Scientist: This site on a cupin domain protein from Peptoniphilus mixes hydrophobic strand residues with charged side chains and exposed backbone. How does a helical minibinder cover the oily parts without leaving polar groups stranded away from water?

The target sequence is: MNPLFKGGDVATLKELITYEADTVAKKEIASNAGMKLILMAFDTGEKLSPHRAPANAILTILEGEGKVDYEGDAHELKAGDMIYFEEGGLHSVEAKGKMKMALMLMA

The starting binder, 83 residues long, is: SLNEPEPDDSPLERELKARRRGVNAVLIGLALEYLDAASKADRPEYAGHAREVVAIVDRLFAIVRPLDPLIREAARRRERAAQ

Backbone model:
């Protein structure tokens, strides 16, 4: 696995991923056996259909806005907001325009 | 989720926790494929594939969920034996 960073590197997360037309761009920027940090960039109207969190997770909005349904409750999120998912939690994510987020998976 | 081994774990607790950690590693290892499936599930050309990926992940959770009460029961048996 190629390291993306060396010690002391500074990055602005939202600048590490670019939007791709009519899709959700995805980029894993760090991982080990028990965690992954993934960036996602949603073109306007893109979404993640309902699915279960594969591990405990923190979802942070980096720019733009979105709607997250979690276990039957809807949440409107904007840049700077985070939501916590428990392992197995059912959720969906819908961008309200262009949106970037970071997803930290933790076993 | 309580995956971590503890020094006082019984042999059964160790085995069940190790099994749980093994399935969790597979779940985390599939994360990008699972996110890709979720992002394409409403596209006709991917809907069948996306459904199958989601089904596999659901089956992995069905394997993991029963381990939690078994681990908790094994811990209760250890505690009773120590009294």
């Amino acid at each position: 696995m190629n390291p993306l960073f060396k010690g002391g590197d500074v990055a602005t997360l939202k600048e590490l991923i670019t939007y791709e037309a009519d899709t959700v761009a995805k980029k894993e920027i760090a991982s080990n056996a028990g965690m992954k940090l993934i960036l996602m960039a949603f073109d306007t109207g893109e979404k993640l259909s309902p699915h279960r969190a594969p591990a405990n997770a923190i979802l942070t909005i980096l720019e733009g806005e979105g709607k997250v349904d979690y276990e039957g409750d809807a949440h409107e999120l904007k840049a700077g907001d985070m939501i916590y998912f428990e392992e197995g939690g059912l959720h969906s994510v819908e961008a309200k325009g262009k949106m970037k987020m970071a997803l930290m998976l933790m076993a | 989720s309580l995956n971590e081994p503890e020094p006082d774990d019984s042999p059964l607790e160790r085995e069940l926790k190790a099994r749980r950690r093994g399935v969790n590693a597979v779940l985390i290892g599939l994360a990008l494929e699972y996110l890709d499936a979720a992002s394409k599930a409403d596209r006709p050309e991917y809907a069948g594939h996306a459904r199958e990926v989601v089904a596999i992940v659901d089956r992995l959770f069905a394997i993991v969920r029963p381990l939690d009460p078994l681990i908790r029961e094994a811990a209760r048996r250890r505690e009773r034996a120590a009294q």

Colleague: We can compare replacements one at a time against the baseline, the best design so far. All structures and binding changes here are computed predictions, not measurements.

Scientist: Summarise what S39M, in the binder's first helix, does to binding.

Colleague: Reduced binding is predicted. Methionine still rests against target V24, but gives up serine's hydrogen bond to target K26, and binder D36 stops packing against that lysine. The small hydroxyl probably helps hold the lysine in place.

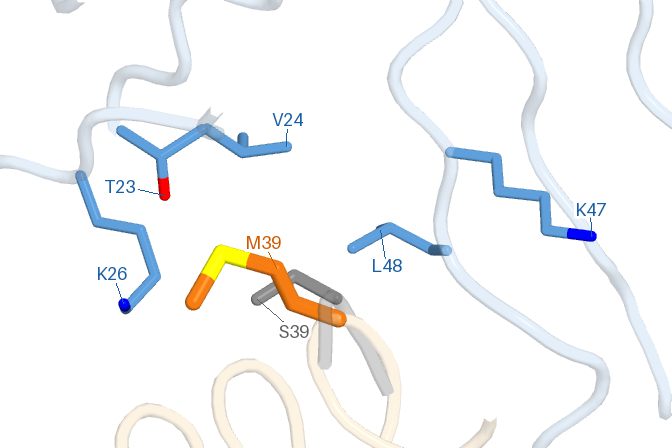
S39M is shown with the old side chain gray, the new one orange and target residues, including V24 and K26, blue. Each close-up shows one of several predicted models, with close polar atoms joined by dashes; the description keeps to bonds found in a majority of the models.

Scientist: So if I introduce A31F, does binding go down?

Colleague: Yes, it is predicted to drop. Alanine only grazes the target, while phenylalanine presses against target I38, P54, L103 and L105. However, binder I28 loses target G34, A55 and A107, suggesting that the ring props the helix away nearby.

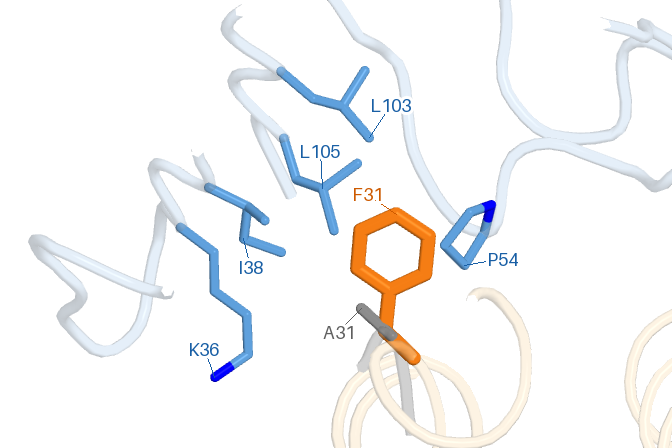
A31F is shown with target K36, I38, P54, L103 and L105.

Scientist: How does Y34P fare against the baseline?

Colleague: About equally, in the prediction. Tyrosine lies against target H51, R52 and P54 and hydrogen-bonds to the R52 backbone, whereas proline just brushes H51. Binder D58 gains a salt bridge to target R52, and binder F61 reaches target E87, which may compensate.

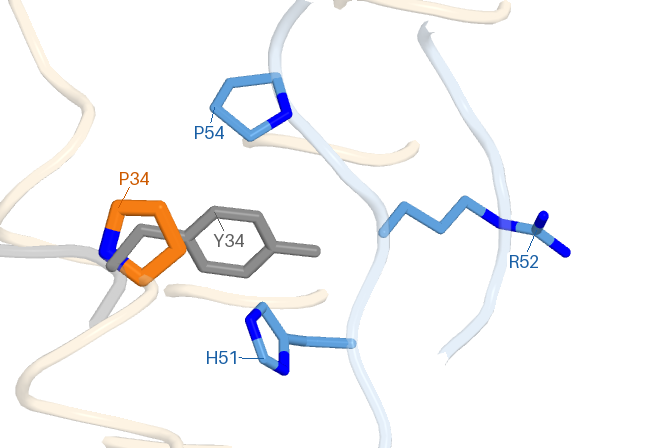
Y34P is shown with target H51, R52 and P54.

Scientist: What is the consequence of L32Y?

Colleague: Essentially unaltered predicted binding. Leucine's contact with target I38 gives way to packing against target K26 and a hydrogen bond to its backbone, apparently an even trade. The baseline keeps leucine.

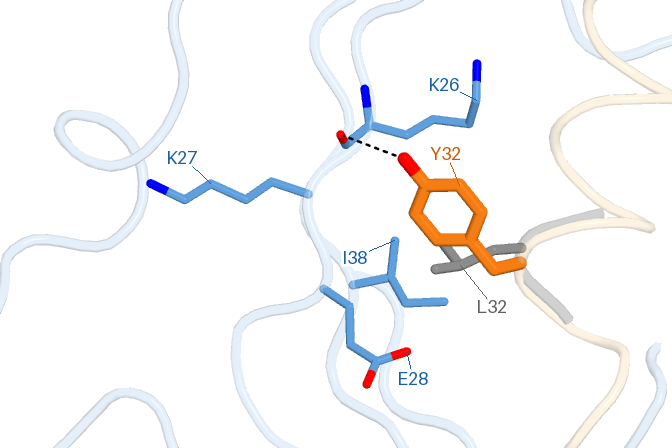
L32Y is shown with target K26, K27, E28 and I38.

Scientist: Does binding go down with R43E?

Colleague: Yes, it is expected to fall. In the loop after the first helix, binder R43 forms a salt bridge with target E46 and a hydrogen bond to the backbone of target D22. The glutamate variant cannot be placed reliably, but an acid would plausibly be repelled here.

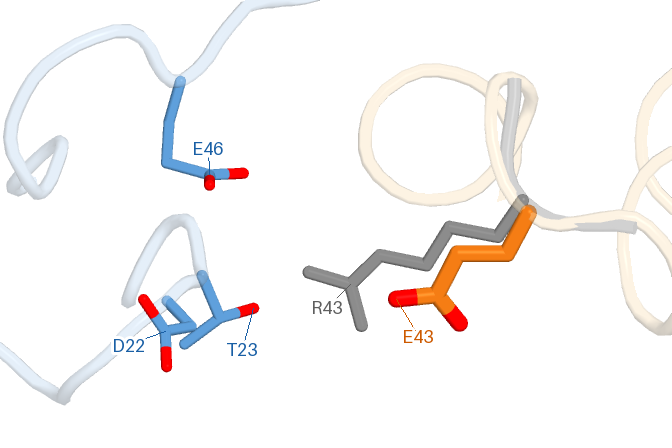
R43E is shown with target D22, T23 and E46.

Scientist: How does I28T compare?

Colleague: It is predicted to fare about equally. Isoleucine, in the first helix, sits against target G34, K36, A55 and A107, and the smaller threonine only skims that area. The contacts do not explain why this costs so little.

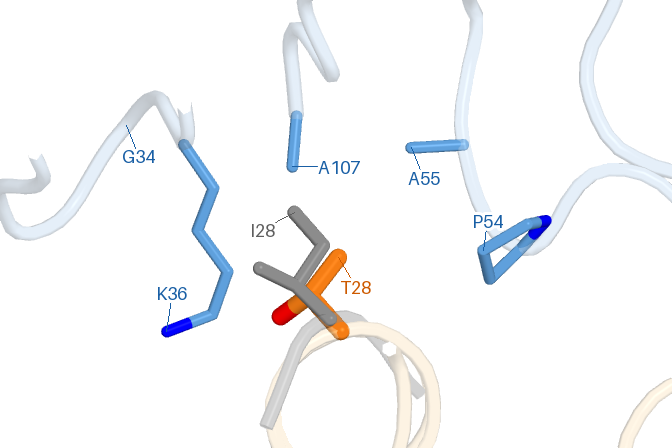
I28T is shown with target G34, K36, P54, A55 and A107.

Scientist: Summarise the effect of R43T.

Colleague: Greatly reduced predicted binding, with no dependable bound arrangement. Threonine is short and neutral, so it presumably cannot reproduce arginine's links to target D22 and E46. Together with R43E, this suggests that losing arginine matters even without added repulsion.

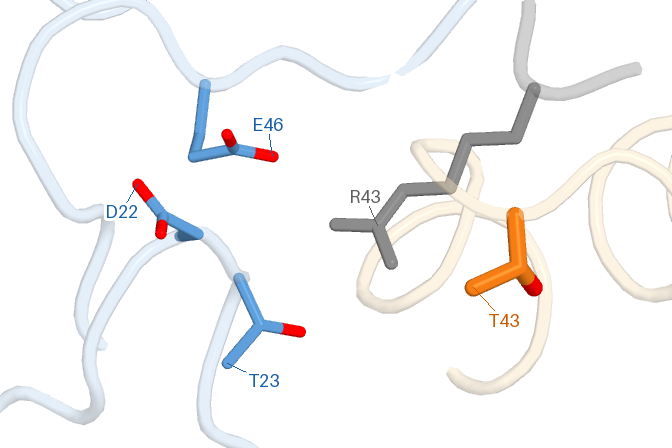
R43T is laid onto the earlier design's pose beside target D22, T23 and E46.

Scientist: If I introduce I28D, does binding weaken?

Colleague: Yes, the modelled binding drops. Aspartate forms a salt bridge with target K36, but loses isoleucine's contacts with target G34, A55 and A107. The ion pair may not repay the cost of pulling water off a carboxylate.

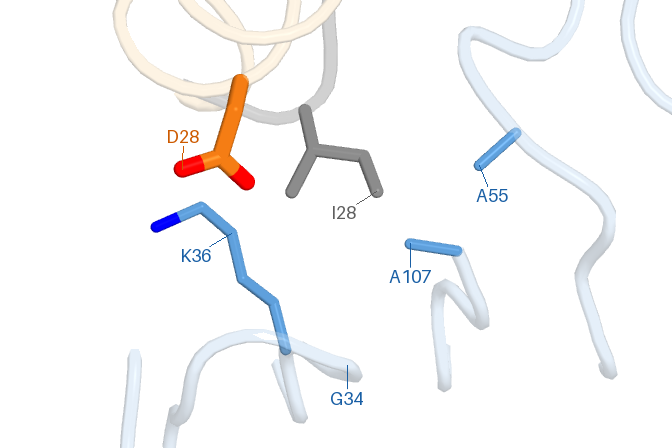
I28D is shown with target G34, K36, A55 and A107.

Scientist: How does Y34W fare?

Colleague: About as well as the baseline, by prediction. Tryptophan keeps target H51 and P54 and adds L105, but loses the packing and backbone hydrogen bond at target R52, which binder F61 also leaves. The added hydrophobic contact may balance those losses.

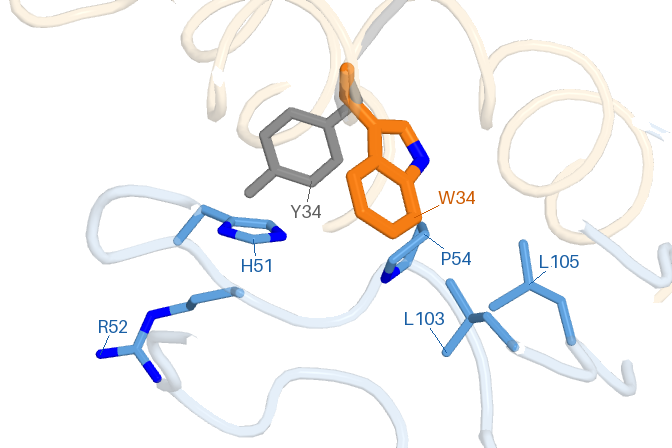
Y34W is shown with target H51, R52, P54 and L105.

Scientist: What does G29D do to binding?

Colleague: Little change is predicted. Glycine and aspartate both make only glancing contact with target K36, and no salt bridge appears. The starting design remains the baseline.

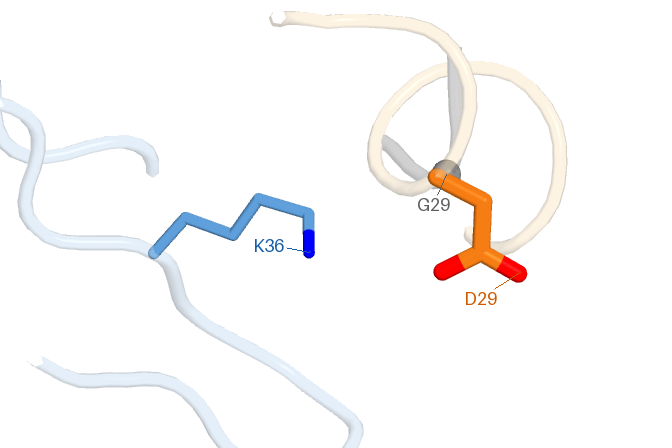
G29D is shown with target K36.

Scientist: And with D36I, does binding go down?

Colleague: Yes, it is predicted to drop sharply. Binder D36 lies against target K26 and pairs with its charge, a pairing isoleucine cannot make. That is a likely cause, although the variant's placement is too uncertain to describe new contacts.

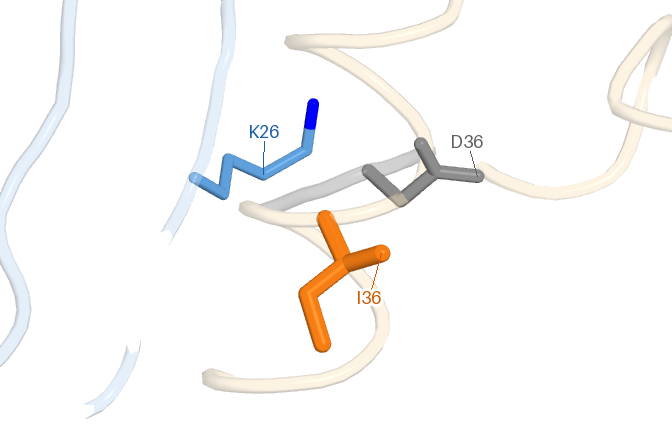
D36I is laid onto the earlier design's pose beside target K26.

Scientist: Could you describe how I28L compares with the baseline?

Colleague: It fares better in the prediction and becomes the baseline. Leucine keeps target G34 and K36 while exchanging A55 and A107 for the strand residues M35 and L105. Binder L32 also reaches target E28. Branching farther from the backbone seems to fit the same hydrophobic volume better into this patch.

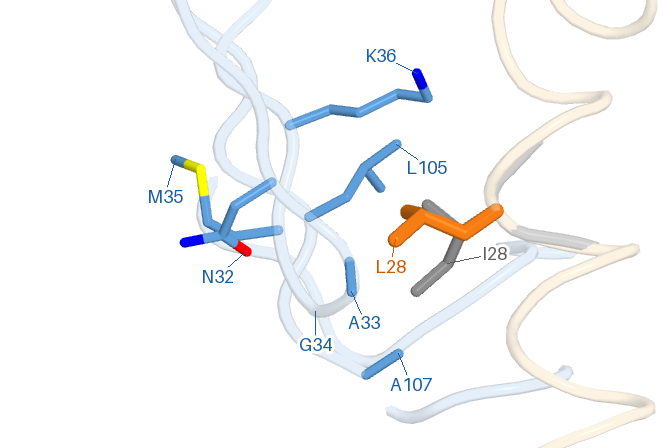
I28L is shown with target G34, M35, K36, L105 and A107.

Scientist: Summarise the consequence of adding A38M.

Colleague: Enhanced predicted binding, so it is carried forward with I28L. Near the end of the first helix, methionine keeps alanine's backbone-to-backbone hydrogen bond with target S49 and its packing against target H51. Contact with target L48 goes, as does binder Y34's packing against target R52, so the contacts leave the gain unexplained.

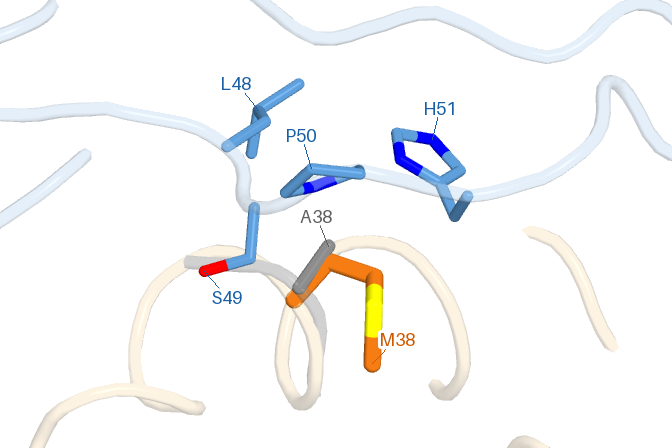
A38M is shown with target L48, S49, P50 and H51.

Scientist: If I then introduce M38Y, does binding go down?

Colleague: Yes, computed binding falls steeply. Tyrosine retains the same contacts with target S49 and H51, and binder F61 even gains packing against target A53 and P54. None of that accounts for the loss, though a rigid ring may be harder to accommodate than flexible methionine.

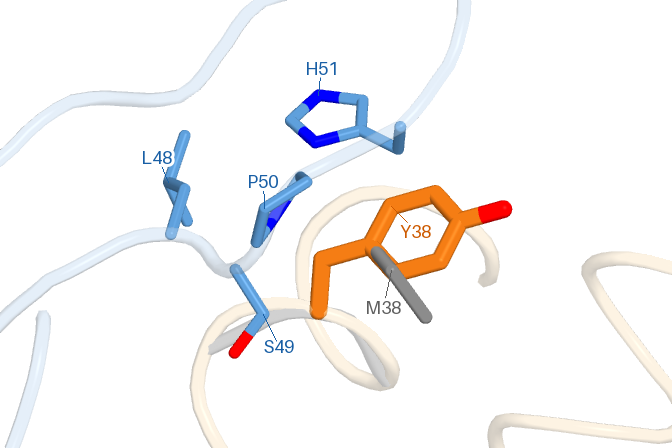
M38Y is shown with target L48, S49, P50 and H51.

Scientist: How does L28H fare?

Colleague: Worse, according to the prediction. Histidine keeps target M35, K36 and L105 and trades G34 for A107. A flat, polar ring probably matches this largely nonpolar surface less well than leucine does.

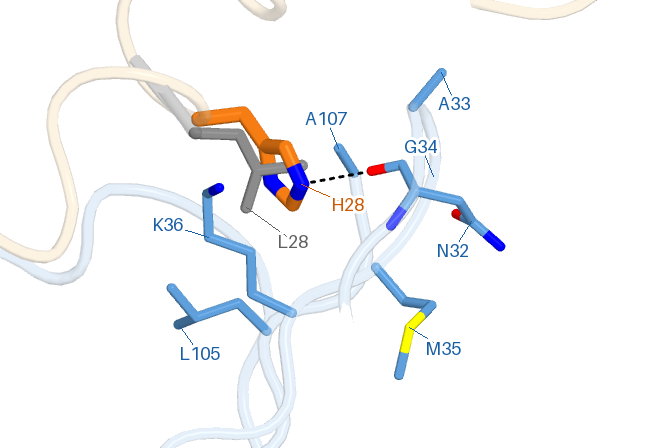
L28H is shown with target G34, M35, K36, L105 and A107.

Scientist: What is the effect of I56R, in the binder's second helix?

Colleague: Stronger binding is predicted, and the replacement joins the baseline. Neither residue makes a lasting contact with the target, so the interface offers no direct explanation. An effect on the binder's own helix or overall charge is possible.

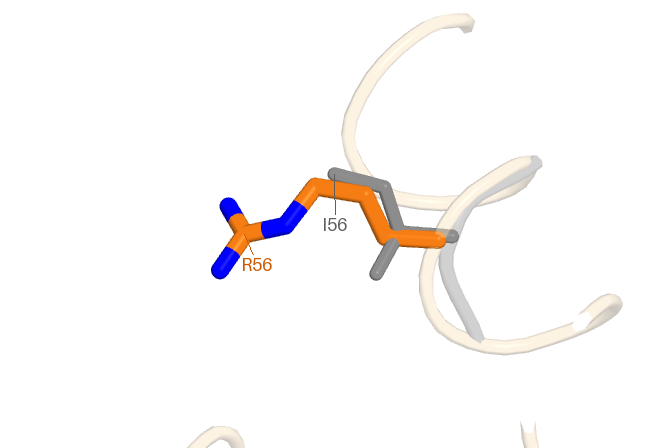
I56R is shown with no target residue close enough to be drawn.

Scientist: Does R20P lower binding?

Colleague: Yes, a large drop is predicted, and no reliable docking emerges. Binder R20 forms a salt bridge with target E87. Proline removes that charge and may also distort the first helix, and this trial cannot separate the two effects.

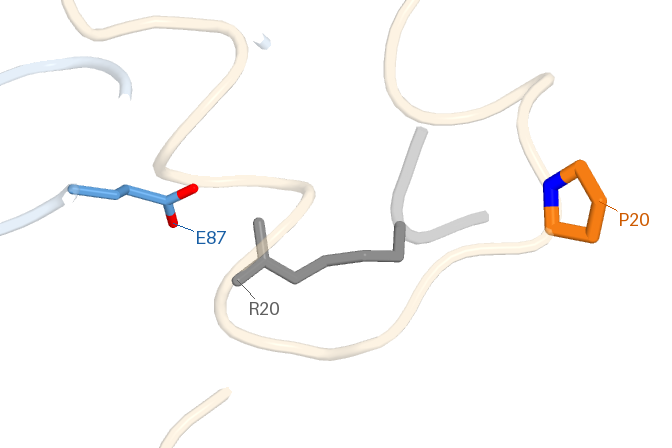
R20P is laid onto the earlier design's pose beside target E87.

Scientist: Briefly, how does L28Y compare with the baseline?

Colleague: It is expected to fare worse. Tyrosine loses target G34, yet adds packing against target A33 and A107 and hydrogen bonds to the backbone of target N32, M35 and K36. Accommodating a large ring and dehydrating its hydroxyl may cost more than those contacts return.

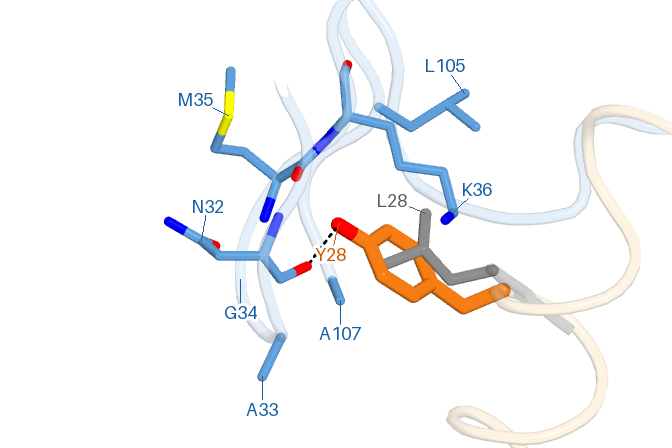
L28Y is shown with target N32, A33, G34, M35, K36, L105 and A107.

Scientist: Summarise the binding consequence of L32D.

Colleague: Roughly unaltered predicted binding, so leucine stays. Aspartate swaps packing against target I38 for a salt bridge with target K26. Meanwhile binder L35 shifts from I38 to that lysine, which loses its hydrogen bond with binder S39 and its packing with binder D36. The new interactions seem to displace existing ones.

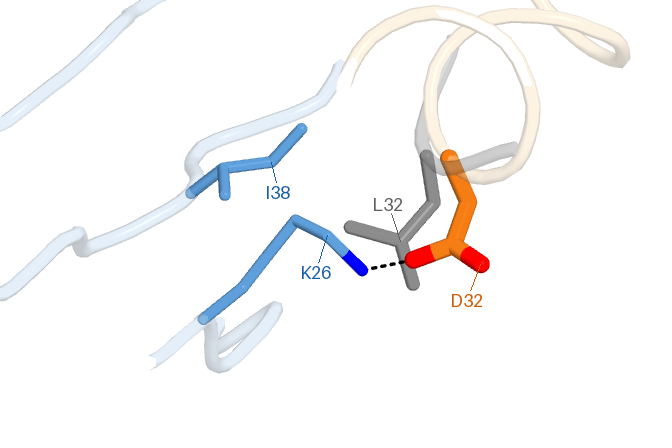
L32D is shown with target K26 and I38.

Scientist: Which design is best overall?

Colleague: The one carrying I28L+A38M+I56R. It is predicted to bind far better than the start, with a confidently modelled interface.

Its sequence is: SLNEPEPDDSPLERELKARRRGVNAVLLGLALEYLDAMSKADRPEYAGHAREVVARVDRLFAIVRPLDPLIREAARRRERAAQ

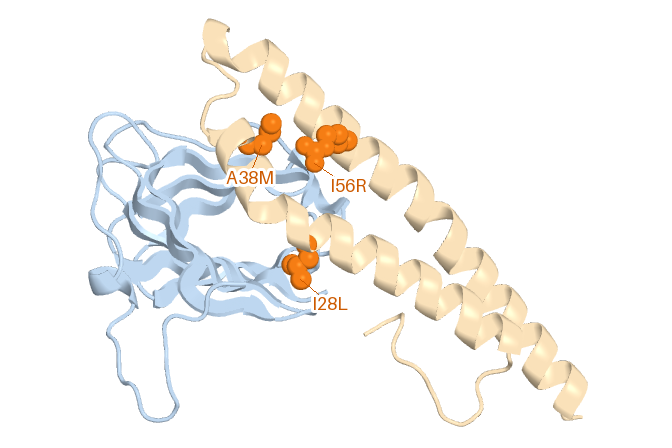
The final complex is shown with the target pale blue, the binder pale orange and the side chains of I28L+A38M+I56R as orange spheres.

Scientist: So what does this target want from a binder?

Colleague: The predictions favor a helix with a hydrophobic face and polar anchors. Binder L28, L32 and L35 cover the target's strands around M35, I38, M40, L103 and L105, while binder L27, Y34 and F61 gather around target P54. Among the residues tried, leucine is preferred at binder position 28, small alanine at 31, and methionine at 38, whose backbone pairs with target S49.

For anchors, they favor binder R20 opposite target E87, binder D36 and S39 at target K26, and binder R43 at target D22 and E46. Binder D42 also pairs with target K47, though no trial tests it. Away from the interface, arginine is favored over isoleucine at binder position 56.

Binder positions 29, 32 and 34 tolerate the replacements tried. The predictions argue against removing the tested anchors, putting a large ring at 31 or 38, or placing an acid or a polar ring at 28, even where the replacement makes new contacts.